Target, a transcriptional regulator from Thermodesulfobacteriota: MSQRAVEHCIGRLITDDQFRRMAGVSLSRACLQAGIDLTPAEINLLSLLDLGSLAQVSLCLDPGLHRTARRVGQ

Starting antibody Fv, numbered sequentially along each chain: VH: QVQLQQPGTELVKPGASVKLSCKASGYDFNMHEMHWVKQRPGQGLEWIGHILALLDLINYNEKFKRMATLTVDKSSSTAYMQLSSLTSEDSAVYYCARAKSGMGGAMDYWGQGTSVTVSS VL: EIQMTQTTSSLSASLGDRVTISCRASQDILEYLNWYQQKPDGTVKLLIYYADVLYSGVPSRFSGSGSGTDYSLTISNLEQEDIATYFCQQKLSLPSTFGGGTKLEIK

Co-folded model of the target and the binder:
């Protein structure tokens, strides 16, 4: 359960610009709205992730992997 | 209540070193980054580096790497910055500031700053 | 290294005015832009993070906007306590960098 939820959260932080922006304000709220069930301890630790670095990785991904309207040239 | 306590002034001779302290209270010291920022009179702010106490993770601005050393004492919730081989160019106010990566790296609490004066 | 430019170094306005302070990045910073207020006594406070998110406890007369390379801080209904220097900061990449600051004075 938590392993899959942690994987889902990290993957979503890379592929979903709106989720990542909301996580920058409150990861716990972002997870609640996305239906991602993390423990308080997991939320505290994942809140240490460098979201700016993940945003830069997201820019290099194939546009079809993004959840939001970052698909350009379609 | 979050507080970052810094000594008000330090007088240092050229070529000497100084160790600046930033005593934190009112939050989980290990789960936040501590940043250090330099401000010379009439000039802007320069980021020196940060340390995340939980992981002993340190990043320096390359400009300061040869003269600044960041450490923490987790038992006293105190961050330190040692500045070595000081010159008059190092006379400035030095701030410590807390940040959390999730807030876009925003520094939400700042110390009052330590005024370092390097004079012969 | 990402350079941050605040072209206006000082600005005078009257009580009740609306002022806008600009900040430009040398490259796209993906809205990883913070605004700080430094009072004359040296006290620094966070105002805005993520370009437009108001920090808790900051008066709603402060607002941020922008994207890409161009960002601004707007202060509506200017008050005496708003006498300060305002700095932008990018935190997309290391080293984190600040704008040169905009000093706000009230006539």
């Amino acid at each position: 359960m938590s392993q899959r939820a942690v994987e889902h959260c990290i993957g979503r932080l890379i592929t979903d610009d709106q989720f990542r922006r909301m996580a920058g304000v409150s990861l716990s709220r972002a997870c609640l709205q996305a239906g991602i069930d993390l423990t308080p301890a997991e939320i505290n630790l994942l809140s240490l992730l460098d979201l700016g670095s993940l945003a830069q990785v997201s820019l290099c991904l194939d546009p079809g992997l993004h959840r939001t309207a970052r698909r350009v040239g379609q | 209540q979050v507080q970052l306590q810094q000594p008000g002034t330090e007088l240092v001779k050229p070529g000497a070193s100084v160790k600046l302290s930033c005593k934190a209270s009112g939050y989980d010291f290990n789960m936040h980054e501590m940043h250090w920022v330099k401000q010379r009179p009439g000039q802007g702010l320069e980021w020196i580096g940060h340390i995340l106490a939980l992981l002993d993770l340190i990043n320096y601005n390359e400009k300061f790497k040869r003269m600044a050393t960041l450490t923490v004492d987790k038992s006293s919730s105190t961050a330190y910055m040692q500045l070595s081989s000081l010159t008059s160019e190092d006379s400035a106010v030095y701030y410590c500031a807390r940040a959390k990566s999730g807030m876009g790296g925003a520094m939400d609490y700042w110390g009052q700053g330590t005024s370092v004066t390097v004079s012969s | 290294e990402i350079q941050m430019t605040q072209t206006t170094s000082s600005l005078s306005a009257s009580l009740g005015d609306r002022v806008t302070i600009s900040c430009r990045a040398s490259q796209d910073i993906l809205e990883y832009l913070n605004w700080y207020q430094q009072k004359p006594d040296g006290t620094v406070k966070l105002l805005i993070y993520y370009a437009d998110v108001l920090y808790s406890g900051v008066p709603s007369r402060f607002s941020g906007s922008g994207s890409g390379t161009d960002y601004s801080l707007t202060i509506s209904n200017l008050e005496q306590e708003d006498i300060a220097t305002y700095f932008c900061q990018q935190k997309l990449s290391l080293p984190s960098t600040f704008g040169g600051g905009t000093k706000l004075e009230i006539k």

All structures and binding changes here come from a computer model's view of each variant's interface, not from measurement.

## Round 1

Heavy S101L with light Y32F was predicted to improve binding and became the baseline. In CDR-L1, F32 gave up the tyrosine's hydrogen bond to the target's L51 backbone but still lay against L51, G52 and A55. In CDR-H3, S101 had rested on target L48, whereas L101 only grazed N44 and L48. Heavy M103 also reached target L13, and light Y50 reached L51. The added nonpolar contact may explain the gain, but neither substitution can be credited alone.

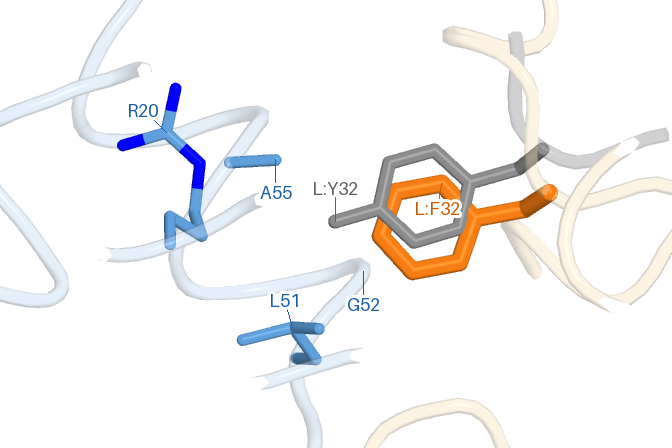
Light Y32F beside target R20, L51, G52 and A55, with the old side chain gray, the new one orange and target residues blue. Here and below, any dashes link polar atoms that lie close in one sampled model; the text follows the consensus of the predictions, so the two can differ.

## Round 2

Heavy G102P with light L30I, F32P and Y50H was strongly disfavored by the calculation, which found no reliable binding pose. In the baseline, light L30 and F32 covered the target helix from L51 to L59, while light Y50 hydrogen-bonded to R21 through backbone and contacted R21, G24 and L51. Heavy G102 only skimmed target S47. Losing the F32 ring and constraining two loops with proline could each have contributed.

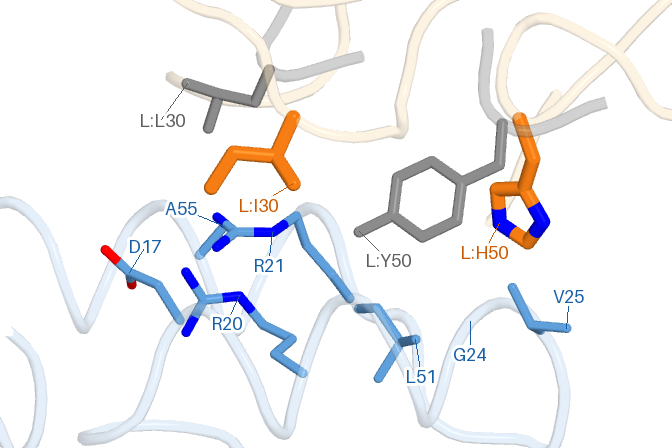
Light Y50H and L30I near target R20, R21, G24, L51 and A55.

## Round 3

Heavy L101V, G102I and G104A with light E31L gave a better predicted binder, and all were carried forward. Heavy I102 packed against target A23, L27, S47 and L51 and formed a backbone-to-backbone hydrogen bond with S47. It apparently took over from heavy M103, which left L13, A23 and L27. Heavy V101 settled against target L48 and D50, while A104 lost the glycine's backbone bond to G24.

Light E31 had formed a salt bridge with target R21 in the starting design but had no stable contact by this stage; L31 lay against that arginine. Better filling of nonpolar surface was a plausible source of the joint gain.

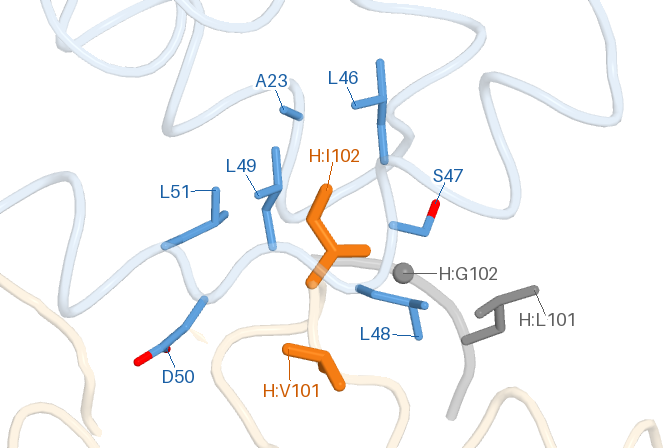
Heavy G102I and L101V with target A23 and L46 through L51.

## Round 4

Light L30I with L92M was predicted to impair binding, so the baseline stood. I30 kept target L59 but lost A55. In CDR-L3, M92 stayed on target Q56 and added a backbone hydrogen bond to it, but lost G52. The leucines seemed to cover the small G52 and A55 side of this helix more fully.

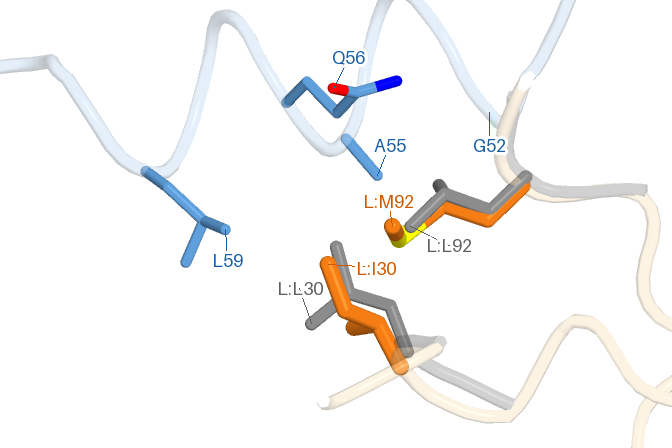
Light L30I and L92M beside target G52, A55, Q56 and L59.

## Round 5

Heavy K100I was predicted to be advantageous and entered the baseline. The lysine had only brushed target S47, and the isoleucine made no lasting target contact. Heavy V101 also lost D50, and I102 lost L27. The contacts did not explain this gain; an indirect effect on CDR-H3 shape was possible.

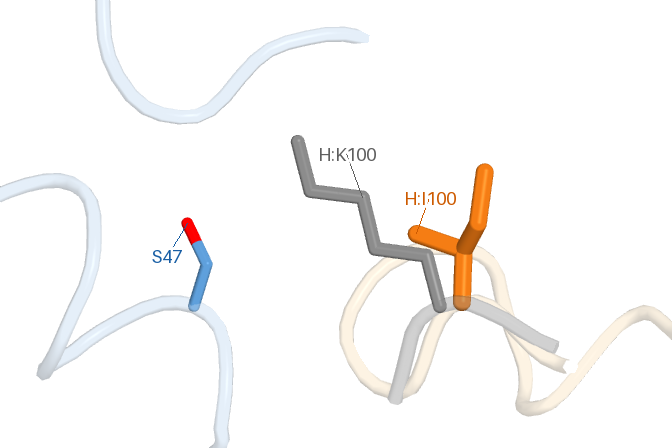
Heavy K100I near target S47.

## Round 6

Light Y50W produced a poorer predicted binder and was dropped. In CDR-L2, the tryptophan kept the backbone hydrogen bond to target R21 and the packing on R21 and G24, and it added L51. Heavy I102 also reached A23 and L27. These contacts gave no clear reason for the loss, though the larger ring may have fitted less comfortably.

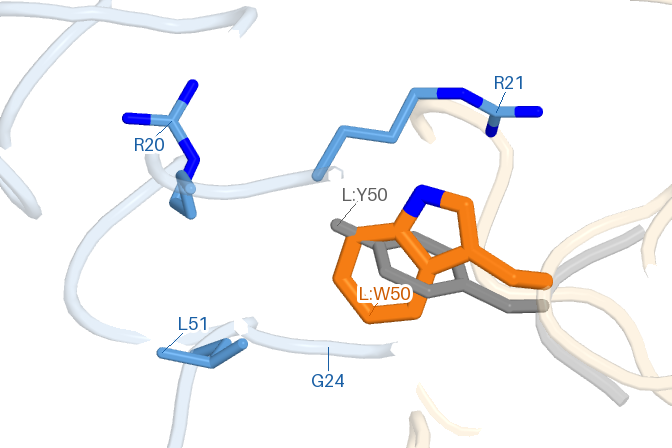
Light Y50W among target R20, R21, G24 and L51.

## Round 7

Light F32L with L92E caused a large predicted loss and was discarded. No dependable pose remained. F32 had covered target L51, G52 and A55, with L92 alongside on G52 and Q56. Removing a flat ring and placing a charge beside the same largely nonpolar patch were both plausible causes.

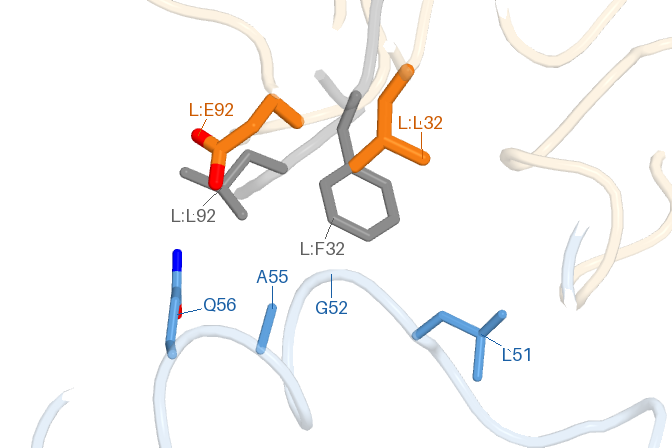
Light F32L and L92E with target L51, G52, A55 and Q56.

## Round 8

Light Y50E with D52N was predicted to be severely damaging and was not kept. The model could not place this variant with confidence. In the baseline, both residues held target R21, Y50 by packing and a backbone hydrogen bond and D52 by a salt bridge. Asparagine cannot form that bridge, and a new acid at position 50 apparently did not make up for losing both the ring and the original charge.

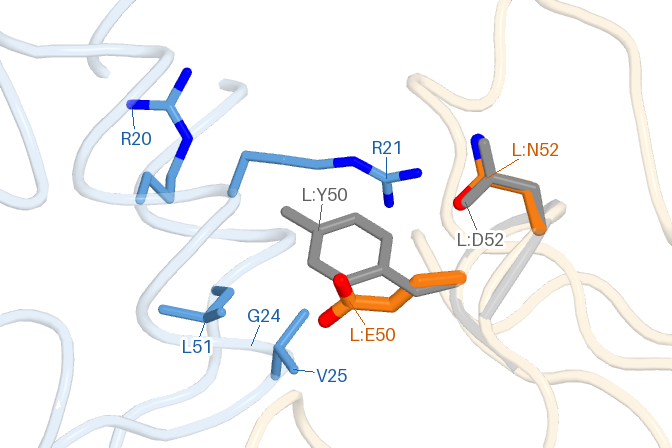
Light Y50E and D52N laid onto the earlier design's pose, near target R20, R21, G24, V25 and L51.

## Round 9

The calculation heavily disfavored light L30F, L31R, Y50S and V53G together, leaving the baseline unchanged. The binding pose became uncertain. Serine and glycine removed side chains that had covered target R21, G24 and V25, and light R31 put a positive charge where leucine had touched R21. F30 also added bulk where L30 had met A55 and L59. Any of these could have mattered.

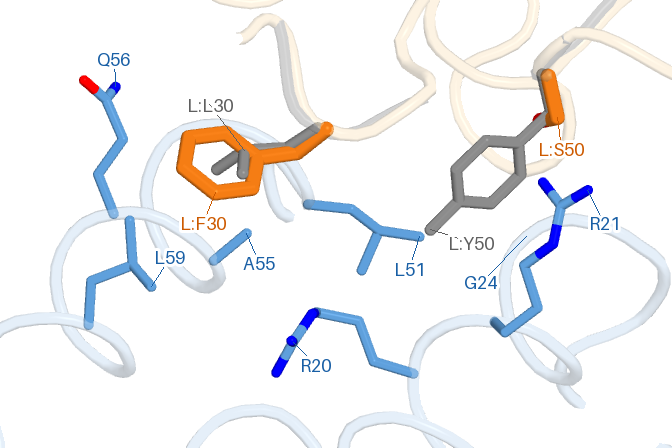
Light Y50S and L30F laid onto the earlier design's pose, near target R21, G24, A55 and L59.

## Round 10

Heavy L54F with light L30I, Y49L and Y50D made a much poorer predicted binder and was set aside. Again there was no trustworthy pose. Heavy L54 had been only loosely near target L45 and L48, as had the light framework residue Y49 near G24 and V25. Light L30 and Y50 had held firmer contacts, making their replacement the likelier cause, although this was not isolated.

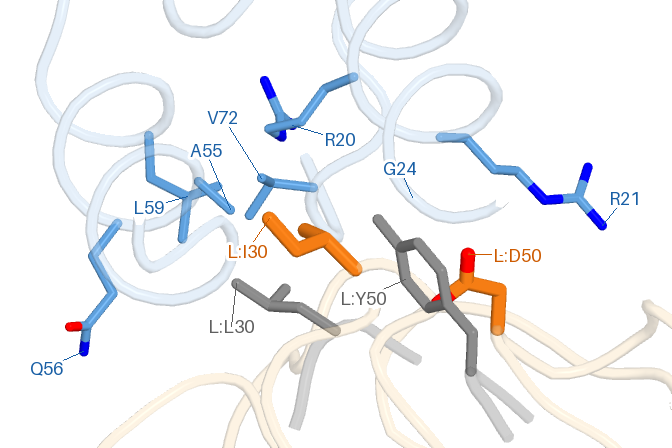
Light Y50D and L30I near target R20, R21, G24, A55 and L59.

## Round 11

Heavy V101S was predicted to weaken binding, and valine stayed. V101 had packed on target L48, whereas serine found no steady partner. Heavy M31 also lost L48, and I102 lost both its packing and its backbone bond with S47. Heavy M103 picked up L13, L27 and S47 instead. Valine therefore seemed to help position the loop as well as supplying its own contact.

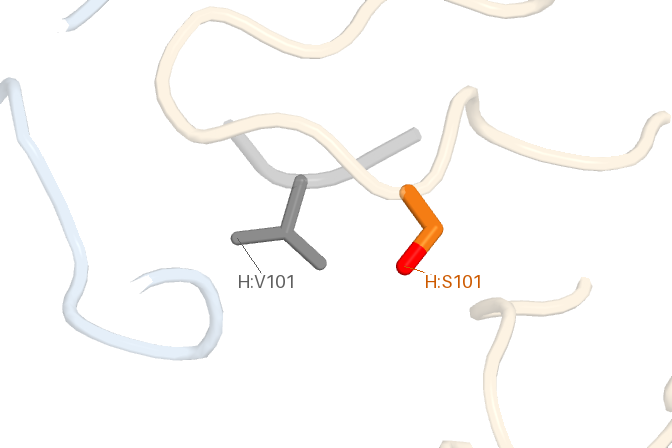
Heavy V101S with the old binder laid onto the new pose, with no target residue close enough to be drawn.

## Round 12

Heavy I102G with light F32Y led to a large predicted loss, and neither was retained. G102 kept the backbone bond with target S47 but lost the isoleucine's packing on S47 and L51. Y32 kept the ring contacts and regained its hydrogen bond to the L51 backbone. Heavy V101 shifted from L48 to S47, and light Y50 lost its bond to R21. The restored tyrosine bond apparently could not offset these losses.

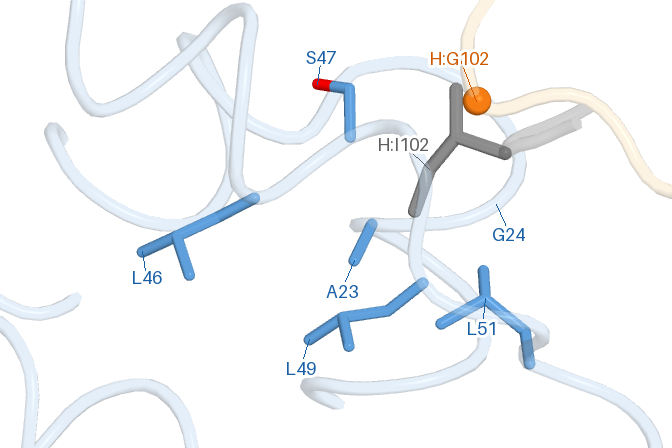
Heavy I102G with target A23, G24, L46, S47, L49 and L51.

## Round 13

Heavy L54M with light L92I was predicted to be tolerated, with essentially no change, so the baseline was kept. M54 remained at the fringe of target L45 and L48. I92 preserved the packing on G52 and Q56 and added a backbone hydrogen bond to Q56. Unlike M92 in round 4, it still reached G52, suggesting that this coverage mattered more than the extra bond.

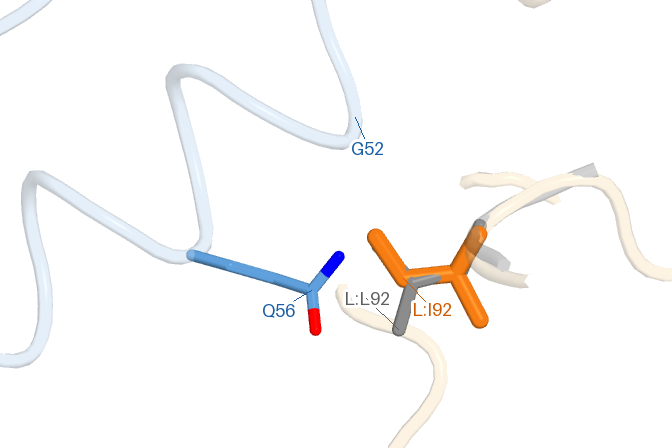
Light L92I beside target G52 and Q56.

## Round 14

Heavy I102H with light L30W, Y50Q and V53M was predicted to impair binding sharply and was not adopted. No convincing pose emerged. Histidine brought polarity to the position that had packed on target S47 and L51, and glutamine removed the ring from R21 and G24. W30 and M53 enlarged side chains that had met A55 and L59, and V25, respectively. Their separate effects could not be distinguished.

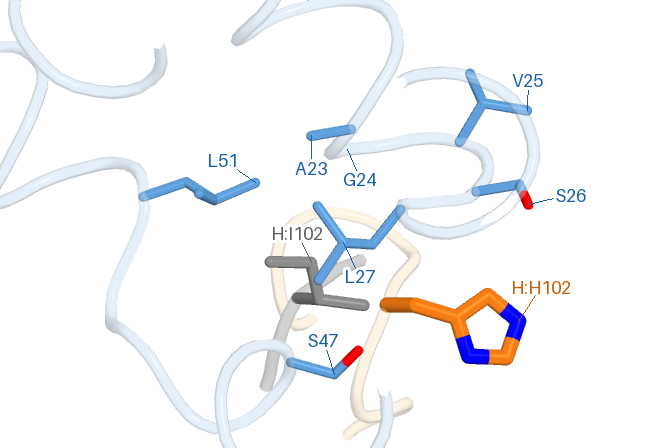
Heavy I102H near target A23 through L27, S47 and L51.

## Round 15

Heavy V101S and I102G with light L31E and F32Y, all returns to starting residues, were strongly disfavored by the calculation and dropped. E31 restored the salt bridge to target R21, and Y32 the hydrogen bond to L51. However, S101 left L48 and only skimmed S47, while G102 lost its hold on S47 and L51. Heavy M103 moved onto L13, S47 and L49. As in round 12, recovered polar bonds did not appear to replace the packing of heavy residues 101 and 102.

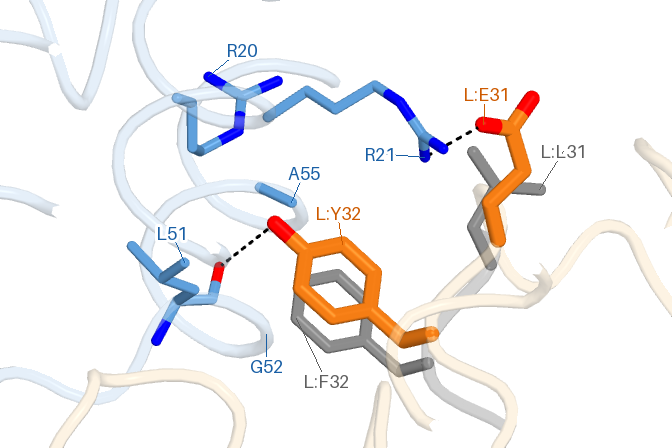
Light F32Y and L31E with target R20, R21, L51, G52 and A55.

## Round 16

Heavy I102F was predicted to be damaging, so isoleucine remained. The phenylalanine kept target S47 and L51 and reached L13, A23, L27, L46 and L49, but the backbone bond with S47 disappeared. The ring may have gained its wider contact by displacing the loop backbone.

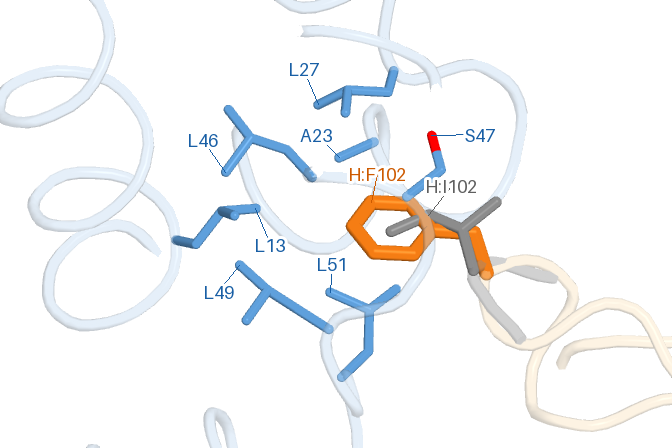
Heavy I102F among target L13, A23, L27, L46, S47, L49 and L51.

## The resulting design

The best design was the round 5 baseline, a far better predicted binder than the start, with a confidently modelled interface. It carried heavy K100I, S101V, G102I and G104A, and light E31L and Y32F.

Final sequence: VH: QVQLQQPGTELVKPGASVKLSCKASGYDFNMHEMHWVKQRPGQGLEWIGHILALLDLINYNEKFKRMATLTVDKSSSTAYMQLSSLTSEDSAVYYCARAIVIMAGAMDYWGQGTSVTVSS VL: EIQMTQTTSSLSASLGDRVTISCRASQDILLFLNWYQQKPDGTVKLLIYYADVLYSGVPSRFSGSGSGTDYSLTISNLEQEDIATYFCQQKLSLPSTFGGGTKLEIK

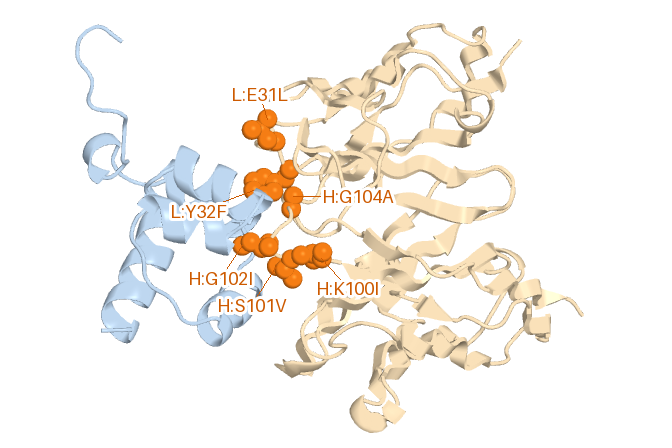
The whole final complex, with the target pale blue, the binder pale orange and side chains that differ from the start as orange spheres.

## What the predictions favored

Around target N44 to L51, the predictions favored medium-sized nonpolar side chains. Heavy V101 joined heavy M31 and L52 on L48, while I102 packed on S47 and L51 and preserved the backbone bond to S47. Single substitutions supported valine over serine at 101 and isoleucine over phenylalanine at 102. Isoleucine also beat lysine at heavy 100, without a direct contact.

Along target L51 to L59, the favored arrangement was a phenylalanine ring at light 32, leucine at light 30, and leucine or isoleucine at light 92. Around target R21, G24 and V25, it was light Y50, supported by L31, the D52 salt bridge and V53. These preferences rested mostly on combined substitutions, but every variant that replaced Y50 was a poorer predicted binder.

The calculations argued against larger rings at heavy 102 or light 50, against shrinking heavy 101 and 102 to serine and glycine, and against trading nonpolar packing for extra polar bonds.